# Editing a minibinder against an archaeal restriction endonuclease

Target, a restriction endonuclease from Archaea: MNEKERFTKYVWPKVKDFFNKYGPANYDGYQKGKGWLGPYIWSENGDTVKVITRFCEEEFGWDIVHNESKICKYMYANFPLKGETAKERKSIDIDITNAKKCKNAKDFRNLKHTLFIEVKHIKKGAIYNDPNKKKEGFINDCAKLQKQLDLKRCGYAIAILIDDGDENGEPFIKKCDKLKNEIKKCCPDVEPLIWQKN

Starting binder: MRIMTEEEFREMKELLRELLSSKGGGGINPPFFEELLNSSREQLEKLYRRMKNPRKRRELKRQYGDDFHLIKMIFHAFVDDD

The two are predicted to dock like this:
């Protein structure tokens, strides 16, 4: 069972359970100055990615899970591949890679990562929630991951979308199956995993 | 407990020199890597043991920020850990 399959089978259900229990609170669940407030206090980079990273560490081990690291940025800024742009050298949200295969500095420079994971969180109550722009952002994340797969920088890639829903409790992304089909066409090797508040 | 071999130490230093010599650096803080490059094998072994200790690890994450994960991956690559 490869790392993408392990994530999908053992990690993703825990992520879904977490967001089912602690996903967006509406204003009825908010208490001023007291605590957890749901999506408008959730930071994608500070909270959502870190929760998912913790579940990854439980499954894969702390040693091979790398969170918001500059490894891809630093390595690839110094050793870019032909046709690569600065966007493609950005940090990856979660990088699951066993570096123990390296024997020397050259092996480390040419390290093929195992599983790249990008996370997008559409937060309830965000001032600029436009479903079309958020959908485009998720597709762009998938395209960046597909490029990394095409460049042979990683073996597997997962794009995660956490959709808190709108003010009425409806999903921000209305046609999830259509979105997944579009991703399958343009990004055939990227696995989209989507959670929506039900 | 693990002890770095001479070969592991040499290869880690080679990587650190290479990363520091790259002018495009990607915004990595040179003092972190310069500090590691100037460290003795004993000092690197101490750092590695601190990284494996959950309490000390939190301090290192705070001290090194996002660079912590690059440092962790370098140690994972070159130091044999049973």
């Amino acid at each position: 069972m490869n790392e993408k399959e392990r994530f999908t089978k053992y990690v993703w259900p825990k992520v879904k359970d977490f967001f089912n229990k602690y996903g967006p609170a509406n204003y009825d669940g908010y208490q001023k100055g007291k605590g957890w407030l749901g999506p408008y206090i959730w930071s994608e980079n500070g909270d959502t990615v870190k929760v998912i990273t913790r579940f990854c560490e439980e499954e894969f081990g702390w040693d091979i899970v790398h969170n918001e690291s500059k490894i891809c940025k630093y390595m690839y800024a110094n050793f870019p591949l032909k046709g690569e742009t600065a966007k493609e050298r950005k940090s990856i949200d979660i990088d699951i890679t066993n570096a123990k295969k390296c024997k020397n500095a050259k092996d480390f420079r040419n390290l093929k990562h195992t599983l790249f994971i990008e996370v997008k969180h559409i937060k309830k109550g965000a001032i600029y929630n436009d479903p079309n722009k958020k959908k485009e952002g998720f597709i762009n994340d998938c395209a960046k991951l597909q490029k990394q797969l095409d460049l042979k920088r990683c073996g597997y890639a997962i794009a995660i979308l956490i959709d808190d829903g709108d003010e009425n409790g409806e999903p921000f992304i209305k046609k999830c199956d259509k979105l997944k089909n579009e991703i399958k066409k343009c990004c055939p090797d990227v696995e989209p995993l989507i959670w929506q508040k039900n | 407990m693990r002890i770095m071999t001479e070969e592991e130490f040499r290869e880690m230093k080679e990587l650190l020199r290479e990363l520091l010599s790259s002018k495009g650096g990607g915004g990595i803080n040179p003092p972190f890597f310069e500090e590691l490059l100037n460290s003795s094998r004993e000092q690197l072994e101490k750092l590695y043991r601190r990284m494996k200790n959950p309490r000390k690890r939190r301090e290192l994450k705070r001290q090194y920020g996002d660079d912590f994960h690059l440092i962790k991956m370098i140690f994972h690559a070159f130091v044999d850990d049973d």

All structures and effects described here were predicted by computation, and none was measured at the bench.

## The binder's loops and helix flanks

With threonine in place of Leu19 and leucine in place of Ile28, the binder was predicted to hold the target about as firmly as its parent, the starting design. Thr19, on helix 1, picked up the target's Met75, while Leu28, in the following loop, added target Lys73 to an existing contact with Tyr74. The extra packing brought no clear gain, so the parent stayed.

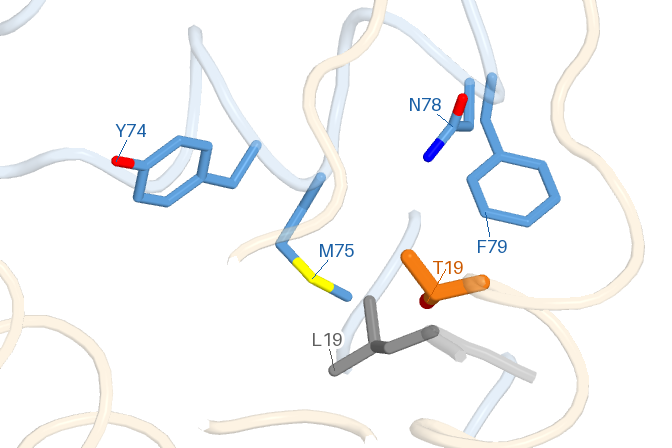
Threonine in place of Leu19 near target Met75, Asn78 and Phe79, with the old side chain gray, the new one orange and target residues blue. Only one of the repeated predictions is pictured each time, with dashes for its possible hydrogen bonds; the text goes by what most predictions agree on, which may be fewer bonds.

The complex with glutamine in place of Glu14 and asparagine in place of Phe68 was modelled as far weaker. In the parent, Glu14 lay against the target's Ala105, and Phe68, on helix 5, against its Trp62. The mutant had no reliable pose, leaving the cause open.

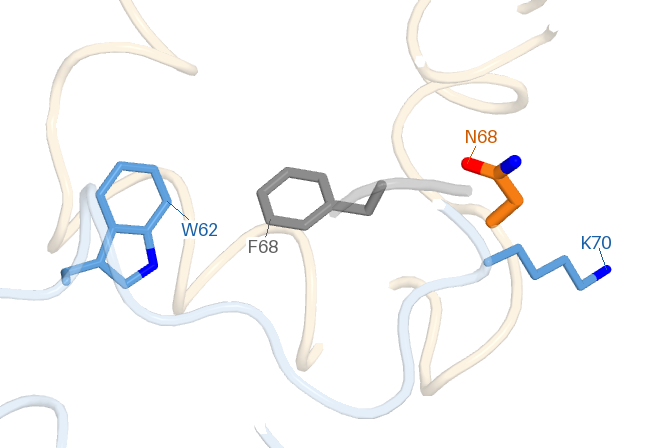
Asparagine in place of Phe68, laid onto the parent's pose near target Trp62 and Lys70.

With aspartate in place of Val79, the predicted interaction was disfavoured. This loop residue had hydrogen-bonded to the target's Lys100 through its backbone, which aspartate could also offer. Yet the mutant could not be placed with confidence, and the contacts did not explain why.

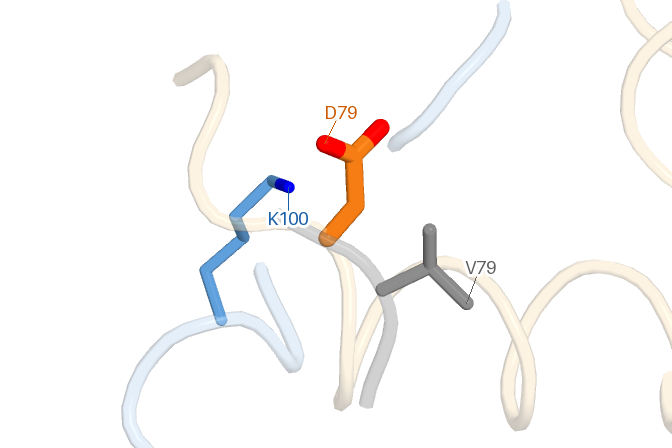
Aspartate in place of Val79, laid onto the parent's pose beside target Lys100.

After isoleucine went in place of Lys72 and tyrosine in place of Phe78, the binder was expected to bind more loosely. On helix 5, Lys72 had hydrogen-bonded to the backbone of target Trp62 and Val65, and Phe78 had rested on target Asn104 and Phe108. Isoleucine's side chain cannot make those bonds, a plausible cost, but no dependable pose emerged.

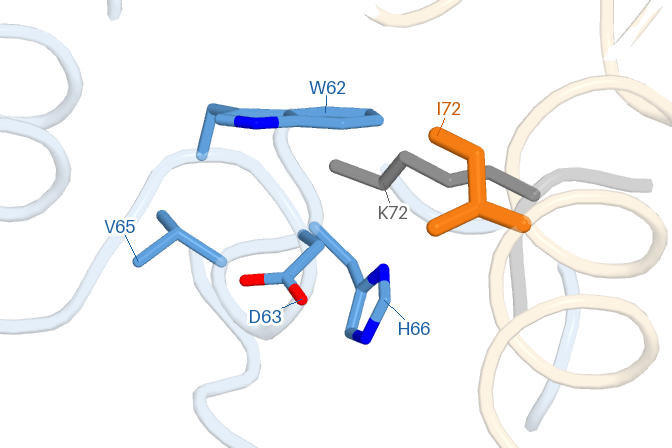
Isoleucine in place of Lys72 among target Trp62, Asp63, Val65 and His66.

With histidine in place of Asp66, the modelled grip was about as firm as before. The loop aspartate had sat near a like charge, the target's Glu68. Histidine hydrogen-bonded to that glutamate and still touched target Lys70. Tidier chemistry was not enough, and the parent stayed.

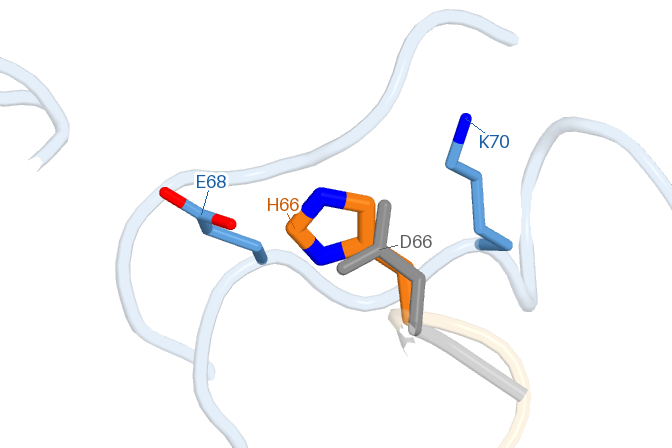
Histidine in place of Asp66 beside target Glu68 and Lys70.

The complex with leucine in place of Gly25 and glutamate in place of Gly27 was predicted to be about as tight as the parent's. Glu27 gained a salt bridge to the target's Lys73, but position 25 lost its backbone hydrogen bond to target Asn78. These loop changes may have cancelled, and neither was kept.

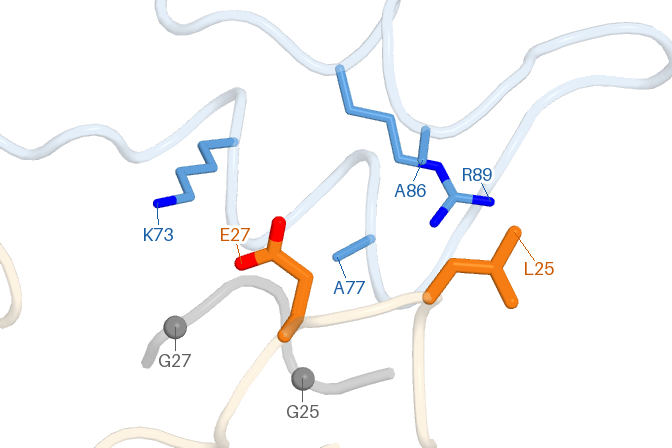
Glutamate in place of Gly27 and leucine in place of Gly25, with the old binder laid onto the new pose near target Lys73, Ala77, Ala86 and Arg89.

## Helix 5 and its neighbours

With leucine in place of His76, the computed interaction was favoured. Histidine had touched the target's Asp63, Asn98, Ala99 and Lys100, hydrogen-bonding to Asn98. Leucine kept only Asp63 and Lys100, while the binder's Met51 and Lys52 settled against target Trp62. I infer that a nonpolar side chain here let the binder seat better, even at the price of a hydrogen bond. This mutant became the parent.

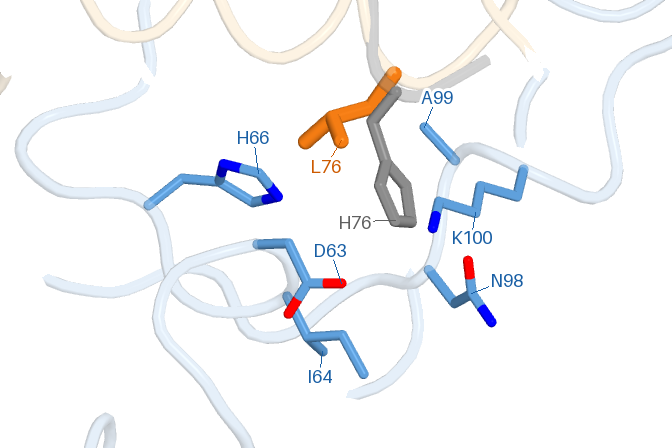
Leucine in place of His76 among target Asp63, Asn98, Ala99 and Lys100.

Given leucine in place of Ile28 and tyrosine in place of Met73, the binder was expected to bind more loosely. Methionine had nestled against the target's His66, Ile71, Phe108 and His113. Tyrosine made hydrogen bonds to target Asp95 and His113 but lost Phe108, while Leu28 only grazed target Tyr74. The new bonds may have been poor payment for flexible hydrophobic packing.

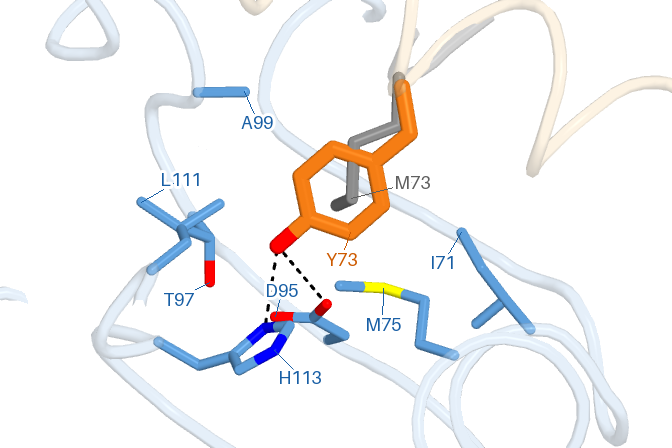
Tyrosine in place of Met73 near target Ile71, Asp95, Leu111 and His113.

With leucine in place of Gly26 and valine in place of Ala77, the binder was predicted to hold on more firmly. Leu26 gave the loop new packing against the target's Lys73 and Tyr74. Val77 kept alanine's partners, target Ala99, Cys102 and Phe108, and added Asn104. Either edit could have helped by filling spare room, and both passed into the new parent.

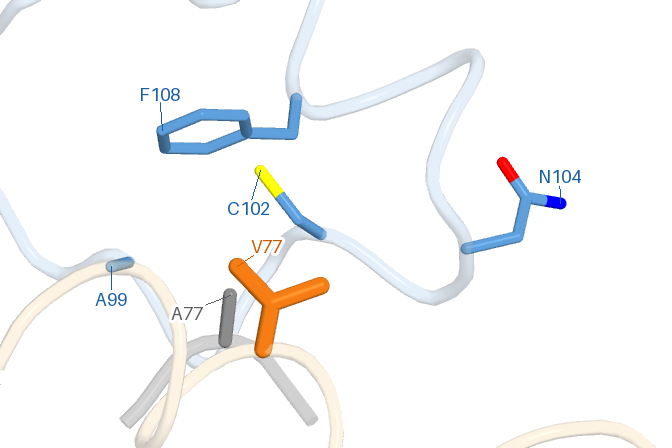
Valine in place of Ala77 against target Ala99, Cys102, Asn104 and Phe108.

The complex with tryptophan in place of both Tyr48 and Lys52 was modelled as less tight. Both helix 3 rings reached the target's Trp62, which Lys52 had already touched and Tyr48 had only brushed. The binder's Met51 lost its hold there, so the added bulk perhaps displaced useful packing.

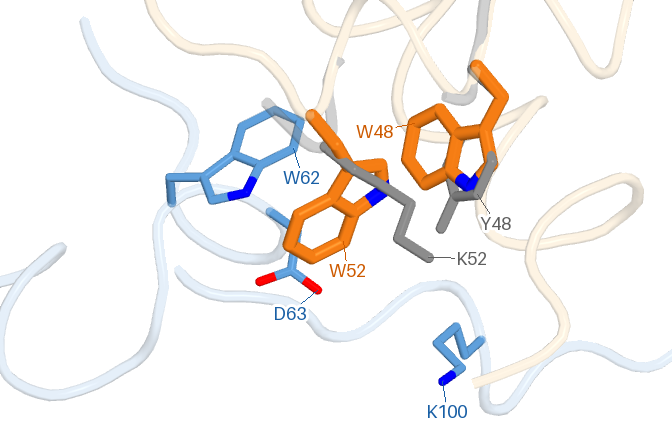
Tryptophan in place of Lys52 and Tyr48 near target Trp62, Asp63 and Lys100.

With histidine in place of Tyr48 and asparagine in place of Leu70, the predicted interaction was strongly disfavoured. Tyr48 had been marginal to the interface, whereas Leu70 had leaned on the target's Tyr74. Making that hydrophobic contact polar was a plausible cause, though without a trustworthy pose neither edit could be singled out.

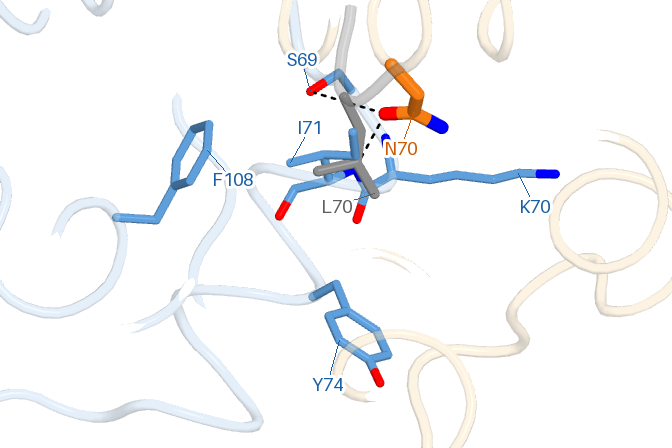
Asparagine in place of Leu70 near target Ile71, Tyr74 and Phe108.

After valine went in place of Ile74 and methionine in place of Val77, the binder was expected to bind far more loosely. The shorter Val74 no longer reached the target's Phe108, and the longer Met77 lost target Asn104. Helix 1 shed contacts too. Both edits stayed hydrophobic, which suggests that size and shape mattered here.

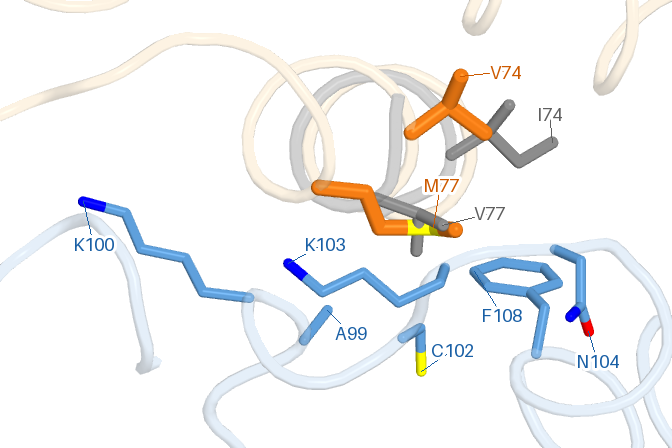
Methionine in place of Val77 and valine in place of Ile74 near target Ala99, Cys102, Asn104 and Phe108.

## Helix 1 and the ends of helix 5

With asparagine in place of Leu19 and isoleucine in place of Leu26, the modelled grip was far weaker. In this parent, Leu19 touched the target's Asn78 and Phe79, and Leu26 its Lys73 and Tyr74. No convincing pose remained. Threonine had been tolerated at position 19 in an earlier parent, so polarity alone was a doubtful explanation.

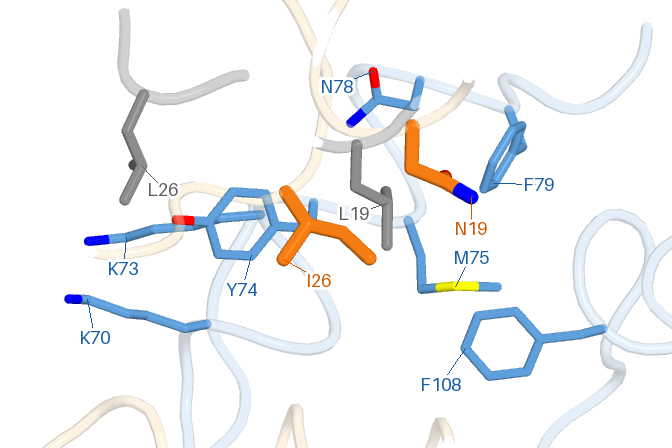
Asparagine in place of Leu19 and isoleucine in place of Leu26, laid onto the parent's pose near target Lys73, Tyr74, Asn78 and Phe79.

The complex with proline in place of Leu19 and alanine in place of Lys72 was predicted to be far less tight. Proline tends to break helices, and alanine could not reproduce lysine's hydrogen bonds to target Trp62, Val65 and His66. Either could explain why this mutant found no settled pose.

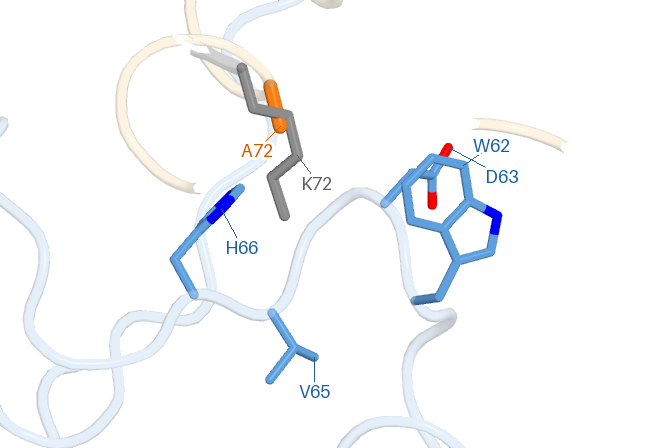
Alanine in place of Lys72 near target Trp62, Val65 and His66.

With alanine in place of Glu18 and glutamine in place of Leu76, the computed interaction was strongly disfavoured. Ala18 gave up a salt bridge to the target's Arg109 and packing on its Phe79. Gln76 hydrogen-bonded to the backbone of target Asp63 and Ala99, yet this did not rescue the pair, echoing the earlier preference for leucine over histidine.

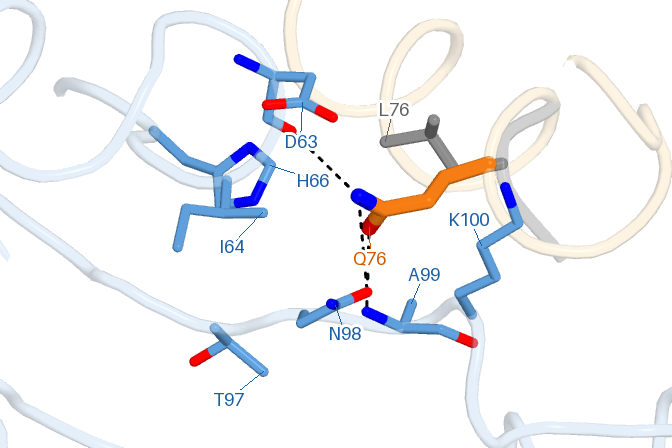
Glutamine in place of Leu76 among target Asp63, Asn98, Ala99 and Lys100.

Given only leucine in place of Phe78, the binder was expected to bind far more loosely. The ring had covered the target's Asn104 and Ala105, whereas leucine made no lasting contact. The pose shifted, and helix 1 lost its contacts with target Phe79 through Leu15 and Glu18. Phenylalanine apparently helped set the whole binder's position.

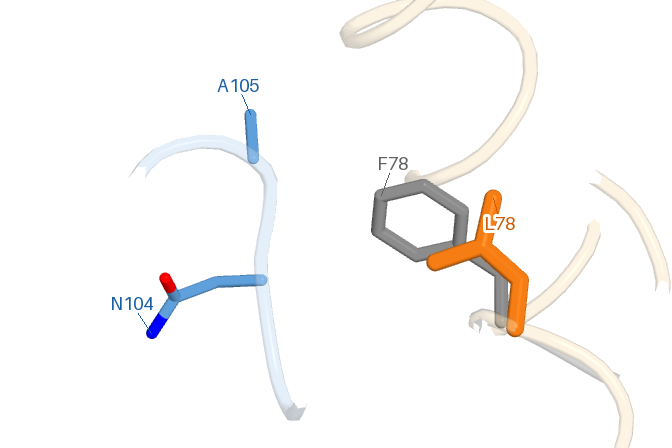
Leucine in place of Phe78 beside target Asn104 and Ala105.

With valine in place of Leu15 and leucine in place of Ile28, the binder was predicted to hold the target more firmly. Val15 traded target Phe79 for Ala105 while keeping Phe108, and Leu28 packed on target Tyr74, which isoleucine had only skimmed. The binder's Glu14 gained a salt bridge to target Arg109. Perhaps the smaller valine let helix 1 sit closer, though neither edit was tested alone. This mutant became the parent.

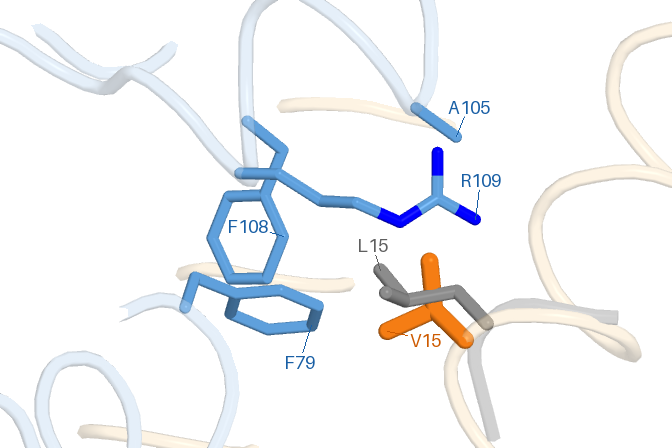
Valine in place of Leu15 near target Phe79, Ala105, Phe108 and Arg109.

The complex with arginine in place of Pro54 and valine in place of His69 was modelled as far weaker. On helix 4, formerly uninvolved position 54 now met a like charge, the target's own Arg54. Val69 lost histidine's packing on target Asn67 and Glu68. The pose moved, and the binder's Glu11 let go of target Asn104 and Ala105. Repulsion and lost packing may both have contributed.

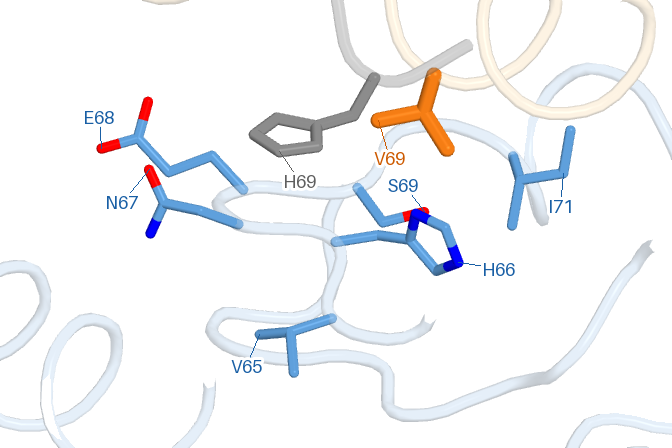
Valine in place of His69 near target His66, Asn67, Glu68 and Ser69.

## The whole interface

The best design carried Val15, Leu26, Leu28, Leu76 and Val77. Its modelled interface was confident, and its predicted binding far better than the start's.

Final binder: MRIMTEEEFREMKEVLRELLSSKGGLGLNPPFFEELLNSSREQLEKLYRRMKNPRKRRELKRQYGDDFHLIKMIFLVFVDDD

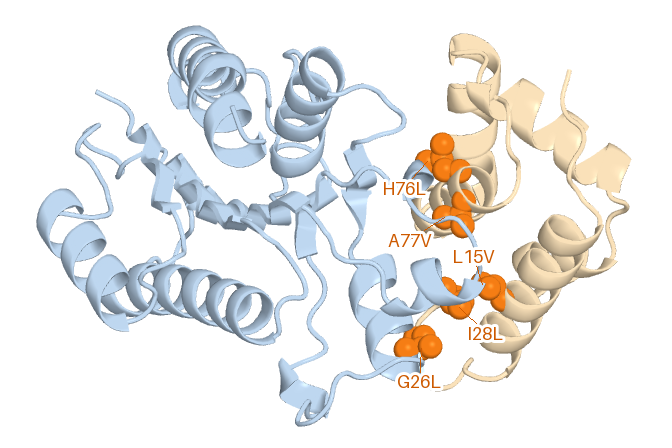
The final complex, with the target pale blue, the binder pale orange and the side chains that differ from the start as orange spheres.

The predictions favoured a closely fitted hydrophobic core, with the binder's Val15, Met73, Ile74 and Val77 around target Phe108, and its Leu28 and Leu70 on target Tyr74. Single edits gave the clearest evidence, for leucine over histidine at binder position 76 and phenylalanine over leucine at 78.

Around that core, the preferred design kept polar anchors: Lys72 bonded to the backbone of target Trp62 and Val65, His69 lay along target His66 to Glu68, and acidic Glu14 and Glu18 paired with target Arg109.

The predictions argued against aspartate at binder position 79 and, less certainly because the edits came in pairs, against bulky rings at 48, 52 and 73, a long side chain at 77, proline in helix 1 and positive charge at 54. On this target, snug packing was generally favoured over extra hydrogen bonds.